# Fitting a minibinder to a phosphohydrolase HD subdomain

The target, a metal-dependent phosphohydrolase HD subdomain from Cellulosilyticum: MVYRIKQFVWAMVAKMSIEEKEFVNHYLSEKEKELFYKLRVYEQKHSLRVANALKKRAGKDQQVEYIRLGLLHDIGKSEYPLNPIEKSIIVVLDHLTKGKIQKMSHLKMVKCYYYHGNISYNLLSEAGDYNLLFLEAIKDHHSAKETSNSLLKALKECDDLS

The starting binder, 79 residues long: YKDLAQEMKKYKKILEKLLKILKEVSKETDDDEVTTALNKFIKIVEELIKKLKKSPNPETLEPVRKFLIQLMIHAIIFD

Predicted structure:
């Protein structure tokens, strides 16, 4: 019990190590780094965990694309950053209202929690040229829709595990 | 001891920040089901803060620990 409370506090004060920053900087362009580092640190750490999980699933020729997918999939959260307390609130309200809180689309926590995929898509489309399946994976990674997009399938699985 | 009192101070700070945010969201809510859920959540948090105003005591602290653990589970696991 005390250990889990310590984990909550750690998430609030988490830092990126030198090695973690070097990993990110190796795979992202200057523009992409600008977007990534606008994320709160605990969101950066999450994206790094997803990127590492995707790396393990990728074939040799896919590793760079899979890593970049993990690092970039949540950058839309930088437009409406939530601290862990705000995230806890929206998660509990999602459960208590059976998702009806989603209709309150003017709320910052609703935009971040439900719509960050669309925001990520827009930010990347403005930042550069990307494969359409890559952008689709990022846009739709929280959608329940069935898909034949292997990037989207891999991202969903790794994001759920992280 | 000192660790117990420091722990209660940290929890009170977290709960007060949580309460502030919940009240701000409540002012912007216009849906009856969302308002009901928010008021229930606010009341639970207010009761926990009230427990922390009493002297340090494991029995008063344990419900606060359990609440914060469940909150952490939701915040960390369910994203």
């Amino acid at each position: 019990m005390v250990y889990r409370i310590k984990q909550f506090v750690w998430a609030m004060v988490a830092k990126m190590s030198i090695e973690e920053k070097e990993f990110v900087n190796h795979y992202l362009s200057e523009k992409e780094k600008e977007l990534f580092y606008k994320l709160r640190v605990y969101e950066q750490k999450h994206s790094l965990r997803v990127a590492n999980a995707l790396k393990k699933r990728a074939g040799k020729d896919q590793q760079v694309e899979y890593i970049r997918l993990g690092l970039l999939h949540d950058i839309g959260k930088s437009e409406y950053p939530l601290n862990p307390i705000e995230k806890s609130i929206i998660v509990v309200l999602d459960h208590l209202t059976k998702g009806k809180i989603q209709k309150m689309s003017h709320l910052k926590m609703v935009k971040c929690y439900y719509y960050h995929g669309n925001i990520s898509y827009n930010l990347l489309s403005e930042a550069g040229d990307y494969n359409l399946l890559f952008l689709e994976a990022i846009k739709d990674h929280h959608s329940a829709k069935e898909t034949s997009n292997s990037l989207l399938k891999a991202l969903k699985e790794c994001d759920d595990l992280s | 001891y000192k660790d117990l009192a420091q722990e209660m101070k940290k929890y009170k700070k977290i709960l007060e920040k949580l309460l502030k945010i919940l009240k701000e969201v409540s002012k912007e809510t216009d849906d009856d089901e969302v308002t009901t859920a928010l008021n229930k959540f606010i009341k639970i948090v207010e009761e926990l803060i009230k427990k922390l105003k009493k002297s340090p005591n494991p029995e008063t602290l344990e419900p606060v620990r359990k609440f914060l653990i469940q909150l952490m589970i939701h915040a960390i696991i369910f994203d």

The site is mostly helical, taking in target residues near the N-terminus, Y42, and much of the stretch from P84 to Y113. All structures and outcomes here are computed predictions, with no experiment behind them.

## Around target I85 and F8

Problem 1. Does K17Q carry any binding penalty?

Solution. None; a bonus is predicted, and the change is kept. The starting binder has no reliable placement, whereas Q17, on binder helix 1, now rests against target I85. Removing a charge beside this hydrophobic residue may help, though there are no earlier contacts to compare.

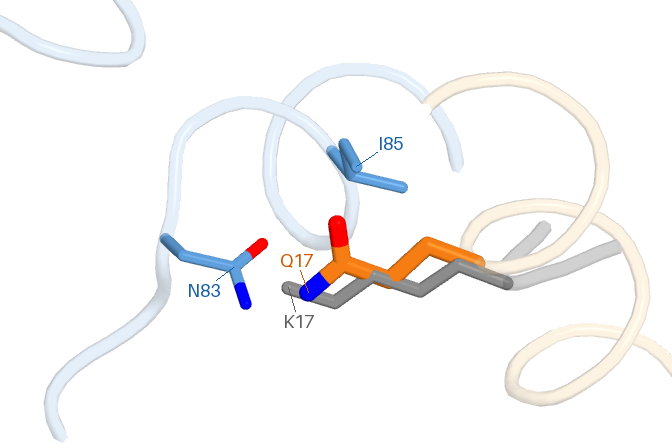
K17Q near target N83 and I85, with the old side chain gray, the new one orange and target residues blue. In every panel, a dashed line is a polar contact in that particular model; the text counts only contacts that most of the models share.

Problem 2. Does adding M72F and I76F make binding tighter or looser?

Solution. Tighter, the prediction says, so both stay. On binder helix 3, M72 touched target R4 and F8, while F72 meets F8, P84, I85 and S88. I76 had no consistent partner, but F76 reaches target F8, Y42, P84 and K87. The broad rings plausibly fill this largely nonpolar surface better, though their contributions cannot be separated.

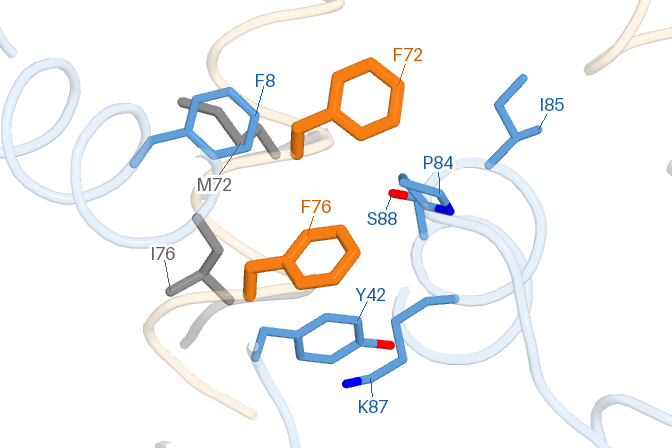
M72F and I76F among target F8, Y42, P84, I85, K87 and S88, with the old binder laid onto the new pose.

Problem 3. Would ordering L38M with F76Y give a better binder?

Solution. No, a worse one is predicted, and the pair is dropped. Binder M38, on helix 2, touches target L93 just as leucine did. Y76 keeps target F8 but loses Y42, P84 and K87, suggesting that its hydroxyl fits poorly, although M38 may share the blame.

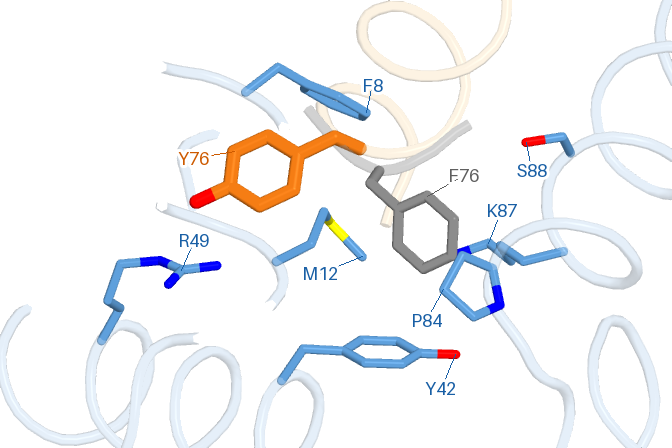
F76Y with nearby target residues including F8, Y42, P84 and K87.

## Target M104 and the hydrophobic face

Problem 4. With T29S, is binding tightened or loosened?

Solution. Seemingly neither, in the model, so T29 stays. Either residue in this binder loop only grazes target M104, which may be why losing a methyl group matters little.

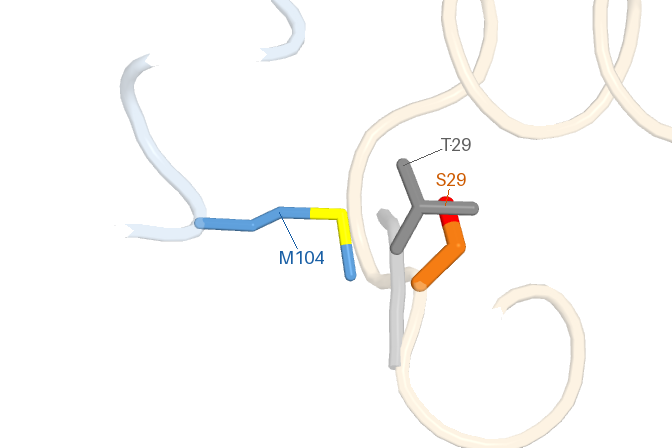
T29S beside target M104.

Problem 5. How would you characterise the effect of V34N with F72Y?

Solution. Very unfavourable: predicted binding suffers greatly, and both are discarded. Binder V34, on helix 2, sat against target T97, K100 and I101, and F72 against F8, P84, I85 and S88. The variant cannot be placed reliably. Both changes put polar groups into packed positions, where shedding water is probably costly.

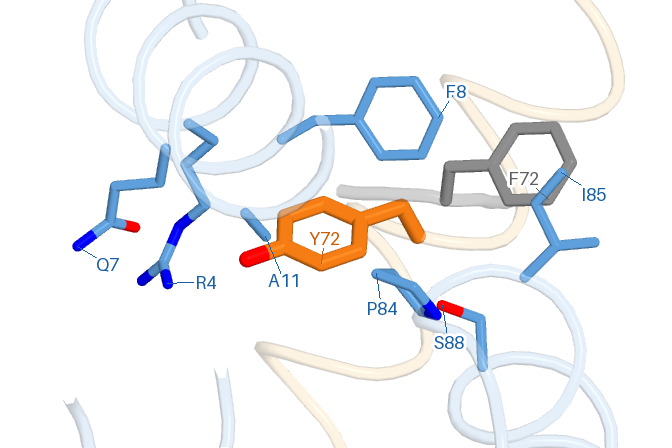
F72Y with nearby target residues including F8, P84, I85 and S88.

Problem 6. Are Q17L, L22Q and F41Y worth making?

Solution. Probably not; binding is predicted to fall sharply, and none is kept. Binder Q17 touched target I85, L22 on helix 1 touched I89, and F41 on helix 2 covered I89, V92 and L93. No dependable pose remains. Added polarity around target I89 is a plausible cause, but no single change is isolated.

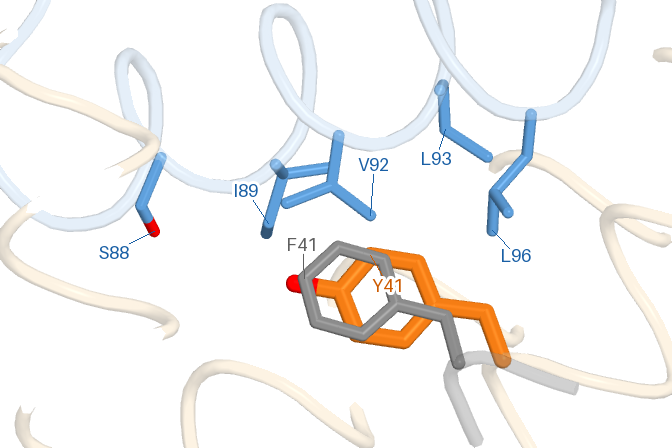
F41Y near target S88, I89, V92, L93 and L96.

## The target's H106 loop and N-terminal helix

Problem 7. Is there a binding penalty from V25L, E28N and I77F?

Solution. No, the model finds a bonus, and all three go forward. On binder helix 1, the longer L25 adds target M104 to valine's contact with M109. N28 keeps target L107 but gives up glutamate's packing and hydrogen bond with H106. On helix 3, F77 lies against target R4 and Q7, where isoleucine met Q7 and F8. The larger nonpolar side chains may outweigh the lost bond.

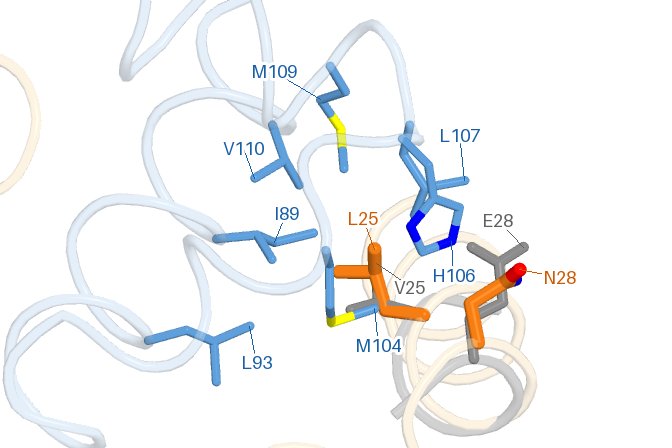
V25L and E28N with nearby target residues including M104, H106, L107 and M109.

Problem 8. Does a variant with N28D, E33R and F77L bind more tightly than the best design so far?

Solution. Much more loosely, according to the prediction, so it is set aside. Binder D28 trades target L107 for packing and a hydrogen bond with H106, and L77 keeps R4 but loses Q7. On helix 2, E33 formed a salt bridge with target K100, whereas R33 touches T97 instead. Putting a positive charge near that lysine is a likely contributor.

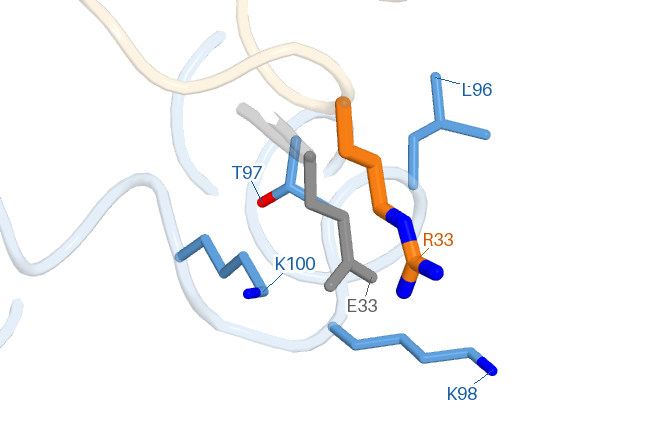
E33R near target L96, T97, K98 and K100.

Problem 9. Would L22M, L25K and F77Y make a better binder?

Solution. No, a far worse one is expected, and none is retained. Binder L22 met target I89, L25 met M104 and M109, and F77 met R4 and Q7; the variant finds no trustworthy pose. A charged lysine facing methionines seems the poorest match, though the other changes could matter too.

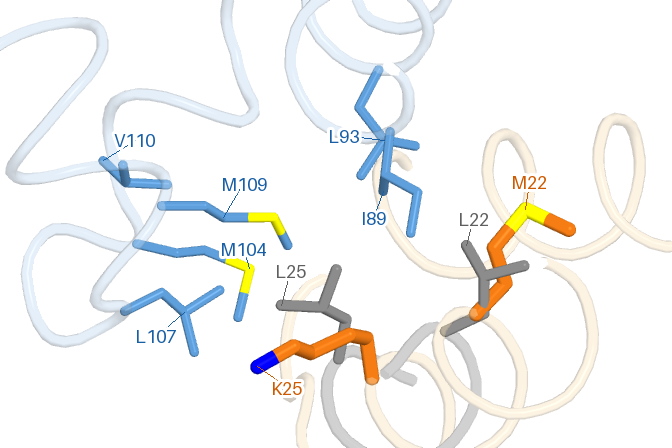
L25K and L22M with nearby target residues including I89, M104 and M109.

## Binder helix 3 along target I5 and V91

Problem 10. Do I69T and A75G tighten or loosen binding?

Solution. They loosen it, by the look of the model, and the pair is rejected. Binder I69 leaned on target I5, but T69 touches M1 instead. A75 sat against target S88 and V91, while G75 only brushes them and K87. Binder F72 also loses target P84 and I85. Both changes remove nonpolar surface, which may explain the decline.

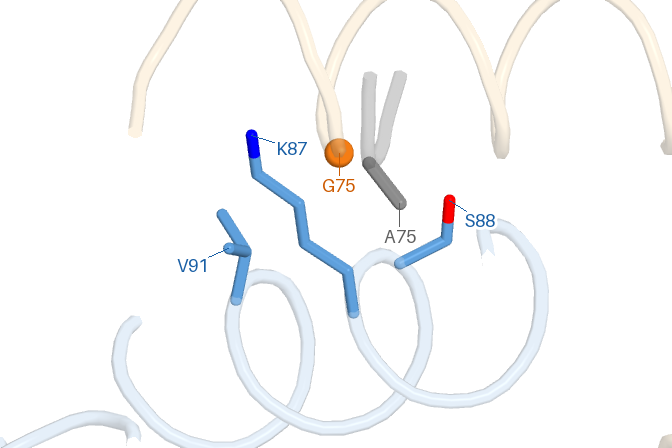
A75G beside target K87, S88 and V91.

Problem 11. What is the effect of H74Y together with A75G?

Solution. Favourable: predicted binding improves, and both are adopted. Binder H74 scarcely reached target V91, whereas Y74 lies across V91, V92 and H95 and hydrogen bonds to H95. G75 again makes only faint contact, while binder L71 gains a backbone hydrogen bond to target S88. Tyrosine looks the likelier source of the gain, but glycine may let the helix settle closer.

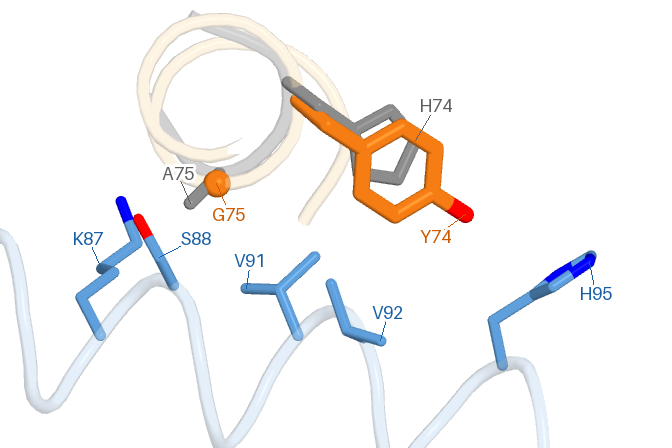
A75G and H74Y near target K87, S88, V91, V92 and H95.

## From target M104 and K100 back to I89

Problem 12. Is T29S worth making in this newer design?

Solution. Not for binding; about the same result is expected, and T29 remains. Binder T29 now sits properly against target M104, but so does serine, so the methyl group again appears dispensable.

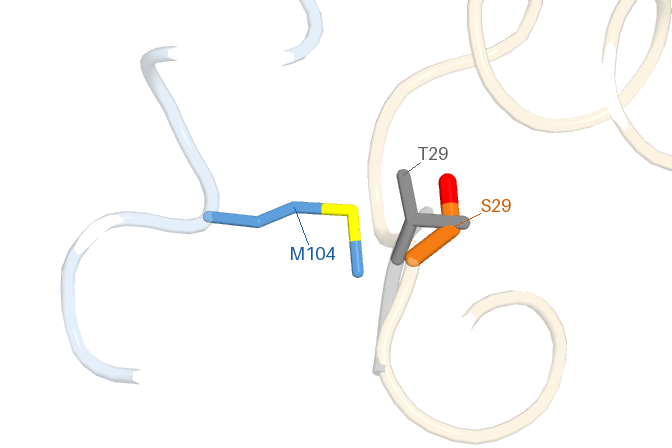
T29S next to target M104.

Problem 13. Do Q17W, E33Y and Y74L bring any binding penalty?

Solution. Yes, a large predicted penalty, so all are dropped. Binder Q17 touched target I85, E33 paired with K100, and Y74 packed on V91, V92 and H95. The variant has no credible placement. Tyrosine cannot supply the salt bridge, leucine cannot hydrogen bond to H95, and tryptophan may crowd I85; any of these could be responsible.

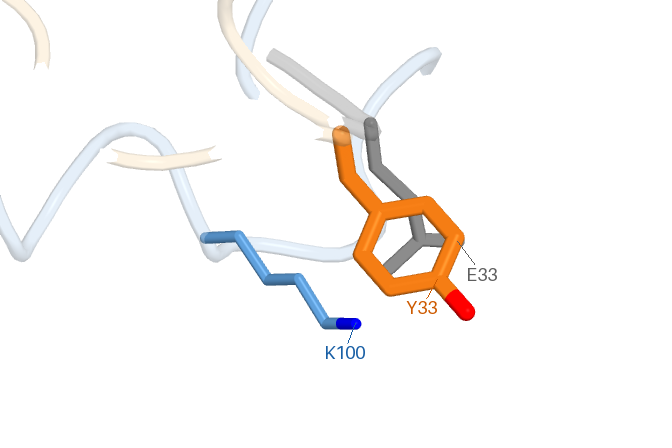
E33Y beside target K100.

Problem 14. With E33Q, Y74F and F77Q, is binding tighter or looser?

Solution. Looser, as modelled, and the best design so far stands. Binder Q33 touches target T97 and K100, but a hydrogen bond replaces the salt bridge. F74 preserves tyrosine's packing without its bond to target H95. Q77 loses target R4 and Q7, and binder L71 loses its backbone bond to S88. These losses may well add up.

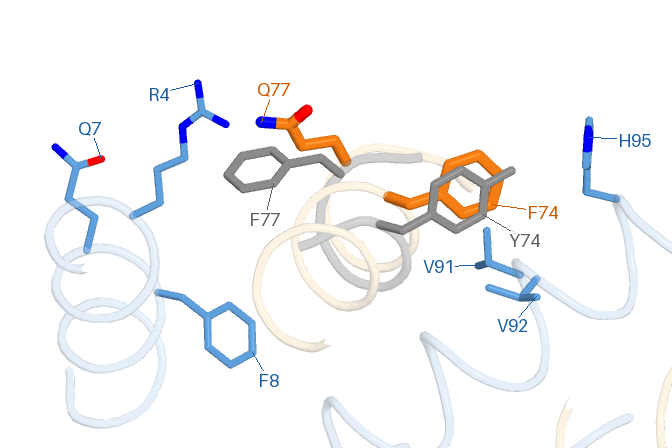
Y74F and F77Q near target R4, Q7, F8, V91, V92 and H95.

Problem 15. Would ordering L22A, L25V and F41W give a better binder?

Solution. No, the prediction is far worse, and they are not kept. Binder L22 covered target I89, L25 covered M104 and M109, and F41 covered I89, V92 and L93. No convincing pose emerges. Shrinking the leucines may leave gaps while tryptophan crowds its neighbours. V25 was compatible with earlier poses, so it is unlikely to be the whole cause.

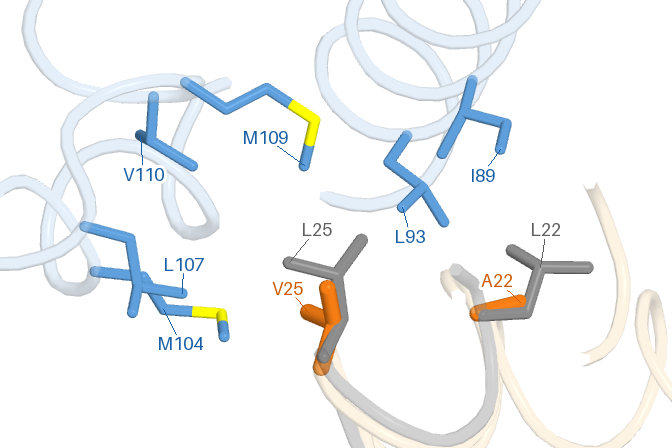
L25V and L22A near target I89, M104 and M109, with the variant laid onto the earlier design's pose.

## The whole interface

The best design comes from step 11 and carries K17Q, V25L, E28N, M72F, H74Y, A75G, I76F and I77F. It has a confidently modelled interface and is predicted to bind far better than the start.

Its sequence: YKDLAQEMKKYKKILEQLLKILKELSKNTDDDEVTTALNKFIKIVEELIKKLKKSPNPETLEPVRKFLIQLFIYGFFFD

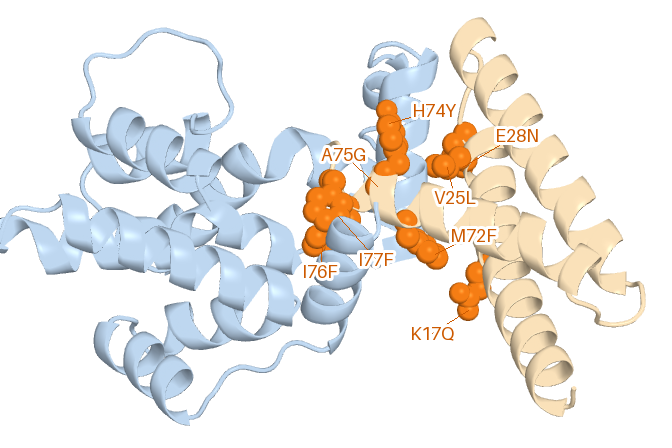
The final complex, with the target pale blue, the binder pale orange and side chains that differ from the start as orange spheres.

The predictions favour a well-fitted hydrophobic core. Binder L18, I21, L22, L38 and F41 cover target I85, I89, V92 and L93, with L25 against M104 and M109 and neutral Q17 beside I85. On helix 3, they favour phenylalanine at 72 and 76 around target F8 and at 77 by R4 and Q7, plus a tyrosine at 74 that can both pack and hydrogen bond to H95.

At the rim, acidic residues meet the target's lysines: binder E33 pairs with K100, as do the untested D31 with K103 and D79 with K87. Binder position 29 accepts threonine or serine.

The predictions argue against polar or charged groups in packed positions, hydroxyls on the phenylalanines, resizing the core residues 22 and 41, and losing the negative charge at 33. Most of these changes come in groups, so the overall pattern is firmer than the verdict on any one position.